Researcher: The target is a restriction endonuclease from Streptomycetaceae: MIGAHKVQRDPEDLLGTQSSRDRGPYEALVSAVLAWKSSHLDDCDHEQIALQMTAHARDLACDVHHHALLLPDHDGRRALAEVVLGDAERILAEPVEATAACVQDRARLIRALYARLDRLTAAFAPPA

The starting antibody Fv, numbered sequentially along each chain, is: VH: EVQLQQSGAELVRPGSSVKISCKGSGYTFTKDSINWVKQRPGQGLEWIGQIFPDDGYTNYNGKFKGKATLTADKSSSTAYMQLSSLTSEDSAVYFCASAKKSSLDALEFWGQGTSVTVSS VL: DIVLTQSPASLTVSLGQRATISCRASESVDEDGFIILHWYQQKPGQPPKLLIYRASILDSGIPARFSGSGSRTDFTLTINPVEADDVATYYCQQSLVLPATFGGGTKLEIK

A model of the two together, with the target as the first chain:
């Protein structure tokens, strides 16, 4: 059984070929997931969403890593990005669980990675 | 694993300078900042500044600009703090500590401290 | 500079009881949900020892009876249950905004 590619939602309907540029749909998904007080989805749905978010978080972490390396090692924005990347490595190394908590952990990670990417890209914007 | 060994106690005269060393062992010396902290007898902790040994970049608490000078020697894995124009207010224990980026600059490993006494 | 105000300055508790130490920051120490506030223990004649980093994460080798919580400006270190080995002074520290600053300390004693 190929565990790494269990049943998952079709993220291409949300992201298409515009991966990181389709940020809006992923932020909407993150917001919806984090608003859960009690999830009524079954385990298969939790696992499918968690797998989708795991794949996206890995792609986003790669973008964050690339931009962080453009800053000096002592830059505070790079330091915080490296912390978030360490959190990503730890969280994403754990097996996907079919729980609302697992989905929400990945959602928080995606939000954190987007925040890091924004801080890092602003660092390279020329002053007005 | 990571150890920070500081130089020994100093008894010095007012107006002089002193240079305290902090020798690190392990990989963290070149990856993490080395921070310096002052503690006067019976008092709290005060951050002096930090140095990134890889490129020599420093940040200082404005209170210690002109008082403290931080340097590092990568080849010997040693950081230094020089205190100049010493007064009795500089009498304290001085700690070096390494801050790991992974903990958002928490001071994870500490030297044993160096007592500096400025005799009047 | 961000001022960290600890309370109480001194705390006496019985063995086995809960100790609660507060740290209040003059400005938020939260960067996009990442809290850059740390807790240290210092025994007389020793350097400080890291207990908790990022408000709530226990450092390696620190007993689970230590815990941290809080957000933005209000933070708490909890020791439950208090043991004899916990007699020390406790400091909070922020490193979000330079200069890094420490709280004034809280001395814990056992009845």
């Amino acid at each position: 059984m190929i565990g790494a590619h269990k049943v998952q939602r079709d993220p291409e309907d949300l992201l298409g070929t515009q991966s990181s540029r389709d940020r809006g749909p992923y932020e909407a998904l993150v917001s919806a997931v984090l608003a859960w007080k009690s999830s009524h989805l079954d385990d298969c749905d939790h696992e499918q969403i968690a797998l989708q978010m795991t794949a996206h978080a890995r792609d986003l972490a790669c973008d964050v890593h690339h931009h962080a390396l453009l800053l000096p090692d002592h830059d505070g924005r790079r330091a915080l990005a490296e912390v978030v990347l360490g959190d990503a490595e730890r969280i994403l190394a754990e097996p996907v669980e079919a729980t609302a908590a697992c989905v929400q952990d990945r959602a928080r990670l995606i939000r954190a990675l987007y925040a890091r990417l924004d801080r890092l890209t602003a660092a390279f914007a020329p002053p007005a | 694993e990571v150890q920070l060994q500081q130089s020994g106690a100093e008894l010095v005269r007012p107006g002089s300078s002193v240079k305290i060393s902090c020798k690190g062992s392990g990989y963290t010396f070149t990856k993490d900042s080395i921070n310096w902290v002052k503690q006067r007898p019976g008092q709290g902790l005060e951050w002096i500044g930090q140095i990134f040994p890889d490129d020599g970049y420093t940040n200082y608490n404005g209170k210690f600009k002109g008082k403290a000078t931080l340097t590092a020697d990568k080849s010997s894995s040693t950081a230094y703090m020089q205190l100049s124009s010493l007064t009795s207010e500089d009498s304290a224990v001085y700690f070096c500590a390494s801050a790991k980026k992974s903990s958002l600059d928490a001071l994870e490993f500490w030297g044993q401290g160096t007592s500096v006494t400025v005799s009047s | 500079d961000i001022v960290l105000t600890q309370s109480p300055a001194s705390l006496t508790v019985s063995l086995g009881q809960r100790a609660t130490i507060s740290c209040r920051a003059s400005e938020s120490v939260d960067e996009d949900g990442f809290i850059i506030l740390h807790w240290y223990q210092q025994k007389p004649g020793q350097p400080p020892k890291l207990l908790i980093y990022r408000a709530s994460i226990l450092d390696s080798g620190i007993p689970a009876r230590f815990s941290g919580s809080g957000s933005r400006t209000d933070f708490t270190l909890t020791i439950n249950p208090v043991e004899a080995d916990d007699v020390a002074t406790y400091y909070c520290q922020q490193s979000l905004v330079l200069p890094a600053t420490f709280g004034g300390g809280t001395k814990l004693e056992i009845k």

Modeller: All structures and binding changes here are computed predictions, not measurements.

Researcher: The first round pairs VH F52S with VH L104F. F52 rests against target H74, and L104 against target L80 and V83. How does this alter the predicted interaction?

Modeller: It is diminished, and the starting design remains the running best. The variant has no reliable placement on the target. Serine may leave H74 uncovered, or phenylalanine may crowd the hydrophobic patch.

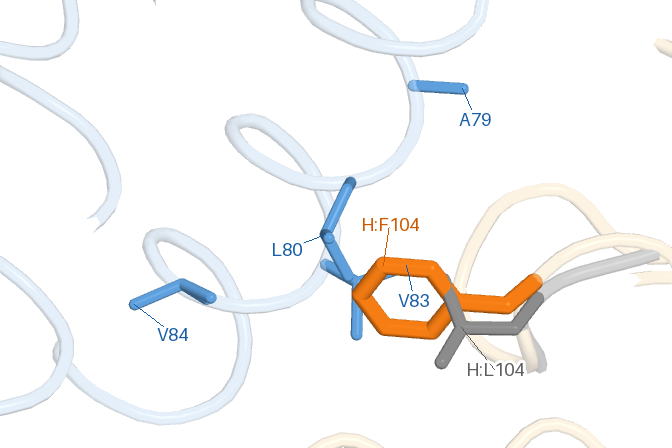
VH L104F near target L80 and V83, laid onto the earlier pose, with the old side chain gray, the new one orange and target residues blue. Here and below, any dashes link polar atoms that lie close in one sampled model; a bond that most other predictions lack is treated as absent in the text.

Researcher: Next are VL D32P and VL R54I. D32 touches target A115 and forms salt bridges with R116 and R119, while R54 grazes target V83 and D87. Predicted gain, loss or wash?

Modeller: A loss. The pose is uncertain, but proline cannot pair with arginine and constrains the loop backbone, either of which could hurt.

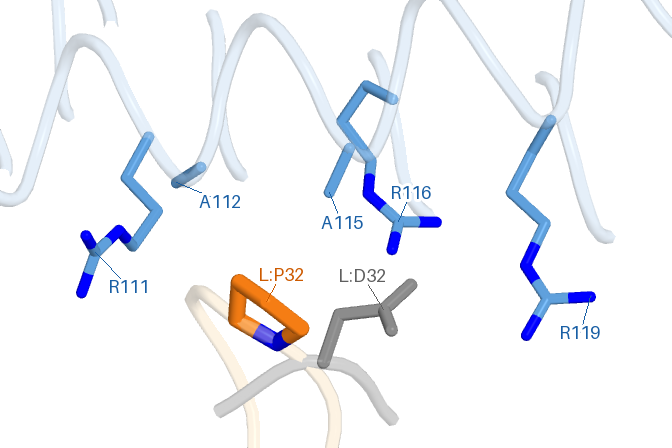
VL D32P near target A115, R116 and R119.

Researcher: Take VH L104G with VL D32L, changing the leucine against target L80 and V83 and the aspartate paired with R116 and R119. Is the variant predicted to hold on as well?

Modeller: No, far less well. Its position is unresolved. Removing both a hydrophobic side chain and an acidic one plausibly weakens separate anchors at once.

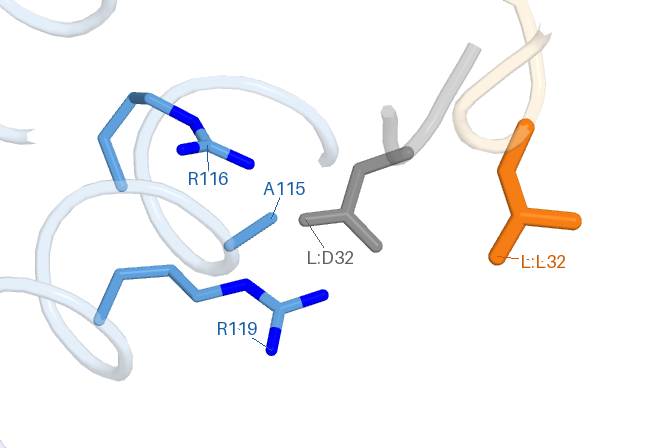
VL D32L near target A115, R116 and R119, laid onto the earlier pose.

Researcher: VH F52R and VH Y57F both replace rings lying against target H74. Can this variant out-bind the running best in the model?

Modeller: No, it falls short, with no dependable pose. Y57F removes only a hydroxyl, whereas F52R swaps a ring for a flexible cation. That makes F52R the likelier culprit, though neither change appears alone.

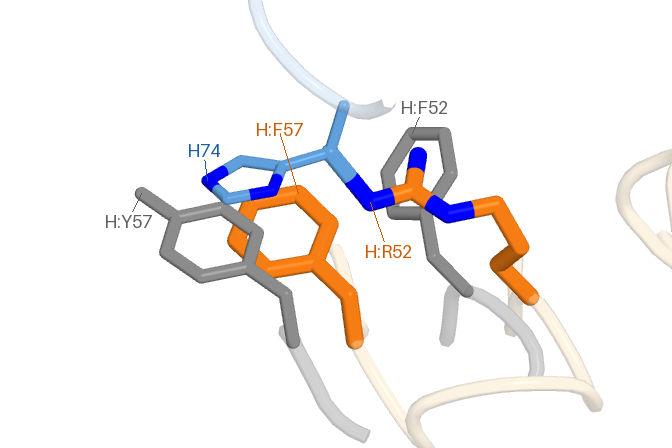
VH F52R and Y57F beside target H74.

Researcher: Now VH Y57A with VH K101R. Y57 touches target H74. K101 forms salt bridges with target D73 and E82, touches A79 and sits near the like-charged R78. Is predicted binding up, down or flat?

Modeller: Down, and the docking is uncertain. Arginine preserves the charge, so its bulkier tip or the missing tyrosine ring may be responsible.

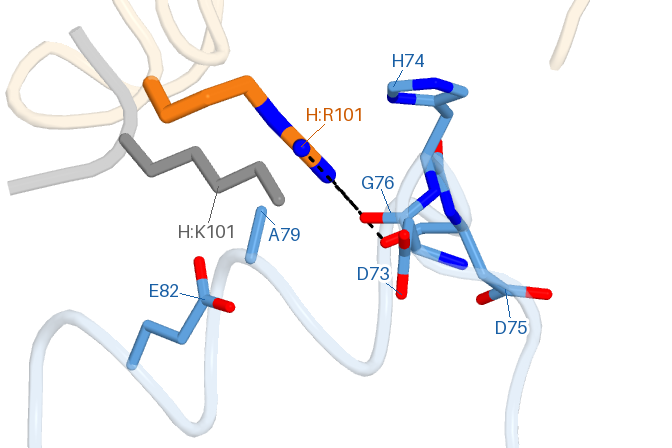
VH K101R near target D73, A79 and E82.

Researcher: VH D55 hydrogen-bonds to target H74, and VL R54 brushes V83 and D87. What do VH D55N and VL R54S do to the modelled interaction?

Modeller: They weaken it greatly, leaving no trustworthy pose. Asparagine can still hydrogen-bond, but neutral side chains may suit the histidine and target D87 less well than the original charges.

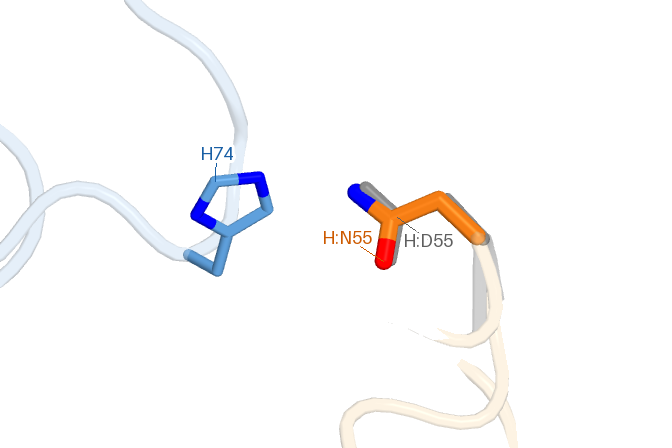
VH D55N beside target H74, laid onto the earlier pose.

Researcher: Consider VH Y57V with VL F34Y. Y57 leans on target H74, and F34 on target L80, V84 and A112. Gain, loss or wash in the prediction?

Modeller: A wash, so neither is kept. V57 has no steady contact. Y34 touches L80, V83, V84 and D87, and hydrogen-bonds to D87. Elsewhere, VH D54 gains a hydrogen bond to H74 and VH K101 loses its salt bridge with D73. These shifts may cancel, and the ring at VH 57 appears dispensable in this pairing.

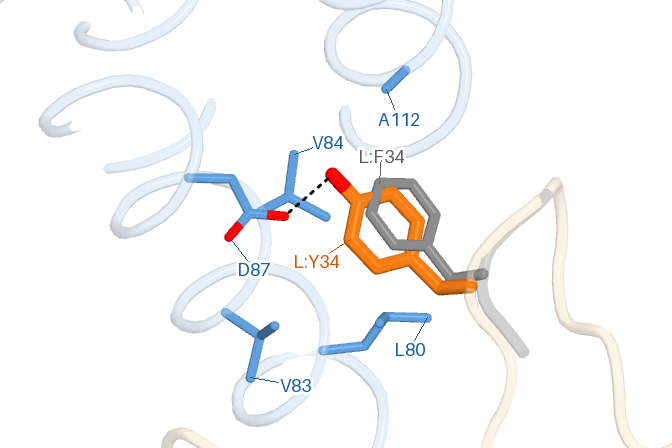
VL F34Y among target L80, V83, V84 and D87.

Researcher: VL D32E changes the partner of target R116 and R119, and VL R54E changes the arginine skimming V83 and D87. Is the predicted grip as good as before?

Modeller: No, it is weaker, and the pose is unsettled. Glutamate at 32 keeps the charge but may reach too far, while glutamate at 54 could repel D87.

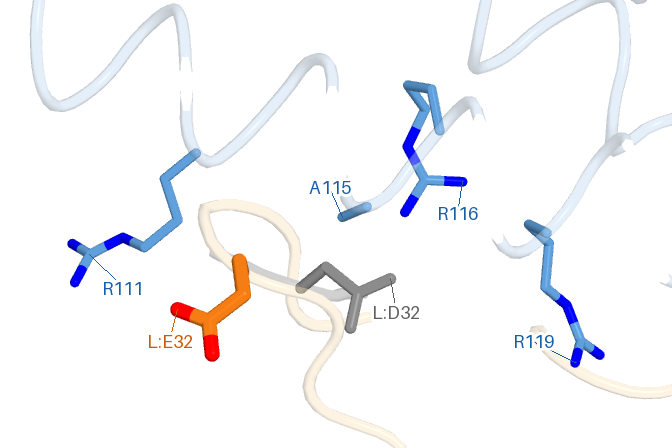
VL D32E near target R116 and R119.

Researcher: Then VH Y57Q with VH S103K. Y57 meets target H74, and S103 has no steady contact. Is this expected to out-bind the running best?

Modeller: No, it falls short. Without a reliable pose, there are no contacts to show why or to separate the changes.

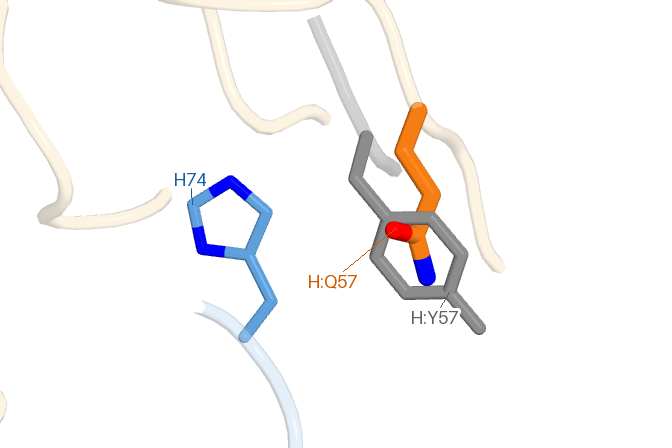
VH Y57Q beside target H74.

Researcher: VL F34I comes with VL V97S. F34 lies against target L80, V84 and A112, while V97 makes no lasting contact. Up, down or flat for predicted binding?

Modeller: Up, and both changes enter the running best. I34 touches just L80, and S97 stays clear of the target, so the contacts do not explain the gain. A compact aliphatic side chain may fit this helix face more easily, but V97S could also contribute.

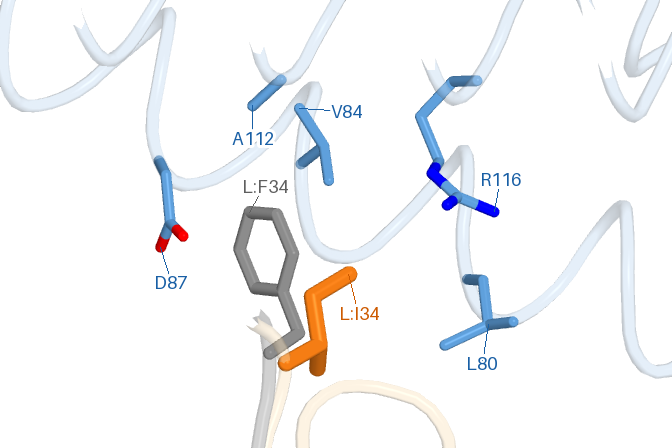
VL F34I near target L80, V84 and A112.

Researcher: On that design, take VH D54G and VH L104V. D54 sits near target D73, another acid, and L104 now contacts A79, L80 and V83. How does the computed interaction change?

Modeller: It is enhanced, and both carry forward. G54 has no steady contact, and V104 touches V83. Glycine probably relieves repulsion from D73, while valine keeps some hydrophobic contact with less bulk. Their shares cannot be separated.

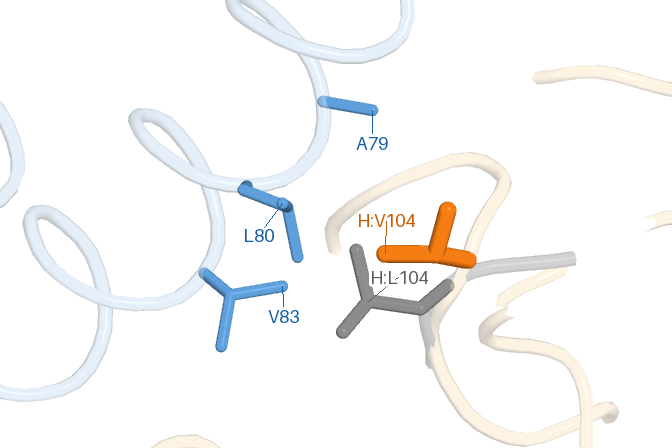
VH L104V near target A79, L80 and V83.

Researcher: Next, VH K101Y and VL L96Y. K101 now only grazes target E82, and L96 has no stable contact. Predicted gain, loss or wash?

Modeller: A loss, so both are dropped. Y101 touches target G86, Y96 finds no partner, and VH S102 comes against E82. Those contacts do not account for the decline, though losing a positive charge near an acidic surface might.

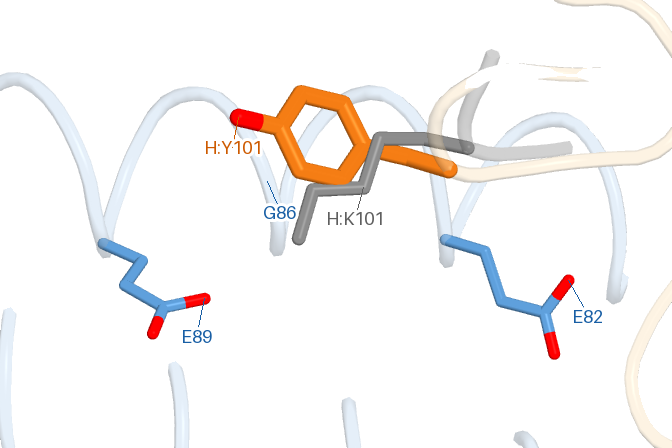
VH K101Y near target E82, G86 and E89.

Researcher: VH S102R is paired with VL E31D. S102 brushes target V83, while E31 touches L80 and forms a salt bridge with R119. Does the variant hold on as well in the model?

Modeller: Yes, and even better, making it the running best. R102 lies along target E82 and G86 and forms a salt bridge with E89. D31 keeps L80 and R119, adding a salt bridge and a backbone hydrogen bond with R116. VH V104 and VL I36 also meet L80, and VL I34 meets V83, although VL D32 loses its packing against R116. Better charge pairing on both sides of the hydrophobic patch is the likely reason.

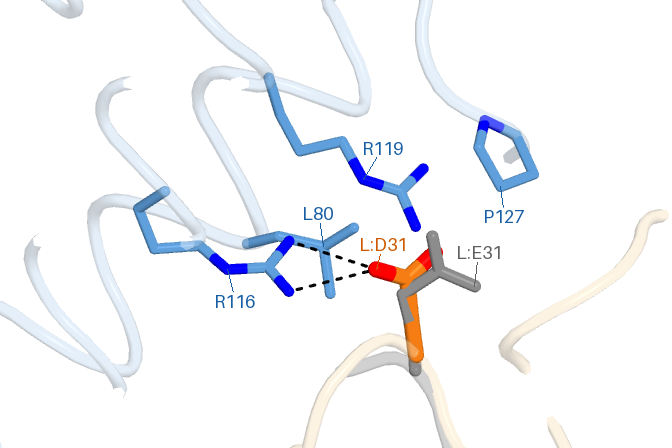
VL E31D near target L80, R116 and R119.

Researcher: VH S33W and VH L107I both change residues without steady target contact. Can they beat the running best on predicted binding?

Modeller: No, they fall far short. W33 reaches target H74 and VH F52 meets D73, while I107 remains out of contact. However, VH R102 loses E82, G86 and its salt bridge with E89. The bulky tryptophan may shift the binder, trading a valuable interaction for lesser ones.

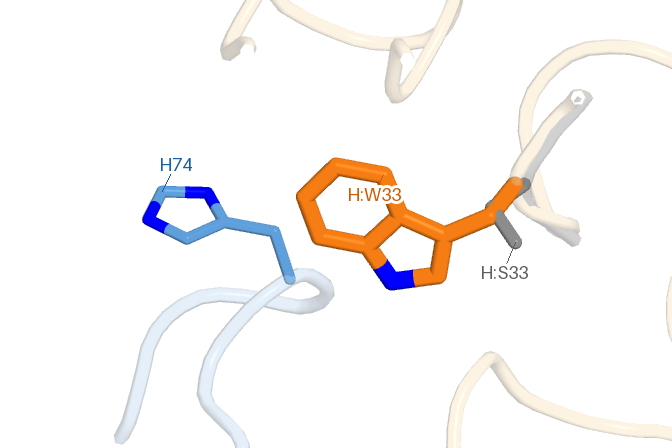
VH S33W beside target H74.

Researcher: Now VH K101G with VH R102A. K101 has no steady contact at this point, and R102 engages target E82, G86 and E89. Is computed binding up, down or flat?

Modeller: Down. G101 makes no lasting contact, and A102 touches only target A79. Losing the E89 salt bridge is the simplest explanation, though glycine may also loosen the loop.

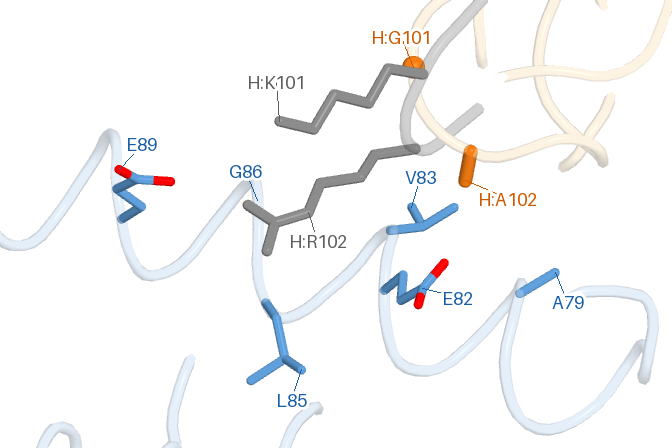
VH R102A and K101G near target A79, E82, G86 and E89.

Researcher: Take VL I34S with VL S95N. I34 now rests against target L80, V83, V84 and R116, and S95 has no steady partner. What happens to the predicted interaction?

Modeller: It is greatly diminished. S34 only skims L80 and V84, and N95 stays out of contact. VH K101 regains its salt bridge with target D73 and VH V104 touches V83, but VH R102 loses E82, G86 and E89. Serine is probably too small and polar for this patch, letting the binder slip.

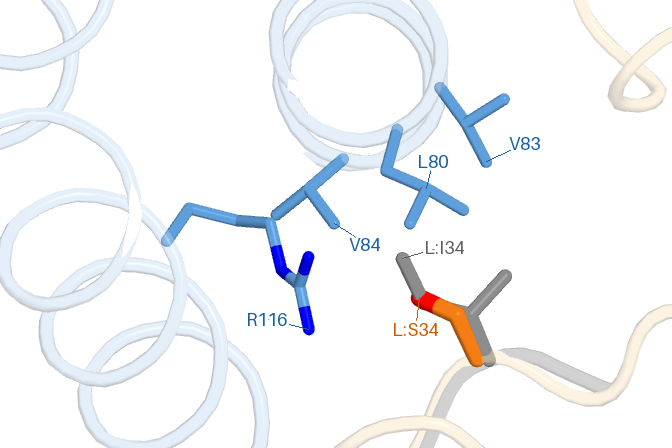
VL I34S near target L80, V83, V84 and R116.

Researcher: Which design comes out best overall?

Modeller: The one carrying VH D54G, S102R and L104V with VL E31D, F34I and V97S. It is predicted to bind far better than the start, with a confidently modelled interface.

Its sequence is: VH: EVQLQQSGAELVRPGSSVKISCKGSGYTFTKDSINWVKQRPGQGLEWIGQIFPGDGYTNYNGKFKGKATLTADKSSSTAYMQLSSLTSEDSAVYFCASAKKRSVDALEFWGQGTSVTVSS VL: DIVLTQSPASLTVSLGQRATISCRASESVDDDGIIILHWYQQKPGQPPKLLIYRASILDSGIPARFSGSGSRTDFTLTINPVEADDVATYYCQQSLSLPATFGGGTKLEIK

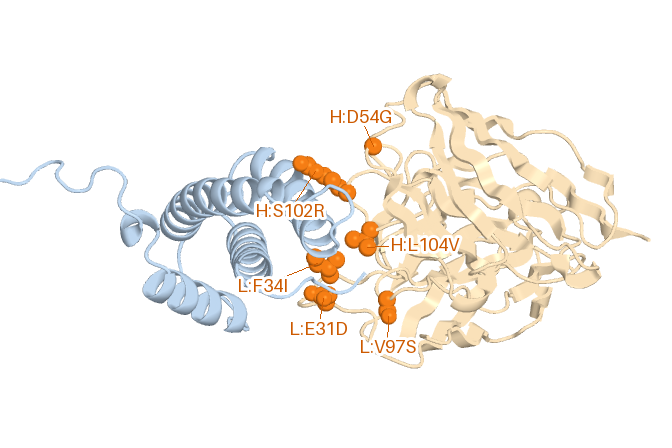
The whole final complex, with the target pale blue, the binder pale orange and side chains that differ from the start as orange spheres.

Researcher: What does this target want from a binder?

Modeller: The predictions favor a hydrophobic center flanked by complementary charges, though the paired changes leave individual credit uncertain. The target's helical patch of A79, L80, V83 and V84 suits aliphatic side chains: valine at VH 104 and isoleucine at VL 34 and 36. Target R116 and R119 favor short acids at VL 31 and 32. Target E89 and D87 favor arginines at VH 102 and VL 54, respectively. At the loop residue H74, the predictions favor keeping the ring of VH F52 and the hydrogen bond from VH D55, with VH Y57 apparently less essential.

They disfavor an acid at VH 54 beside target D73, very small or polar residues on the hydrophobic patch, and added bulk at VH 33 or 104. Above all, they disfavor changes that pull VH R102 away from target E89, even when new contacts appear elsewhere.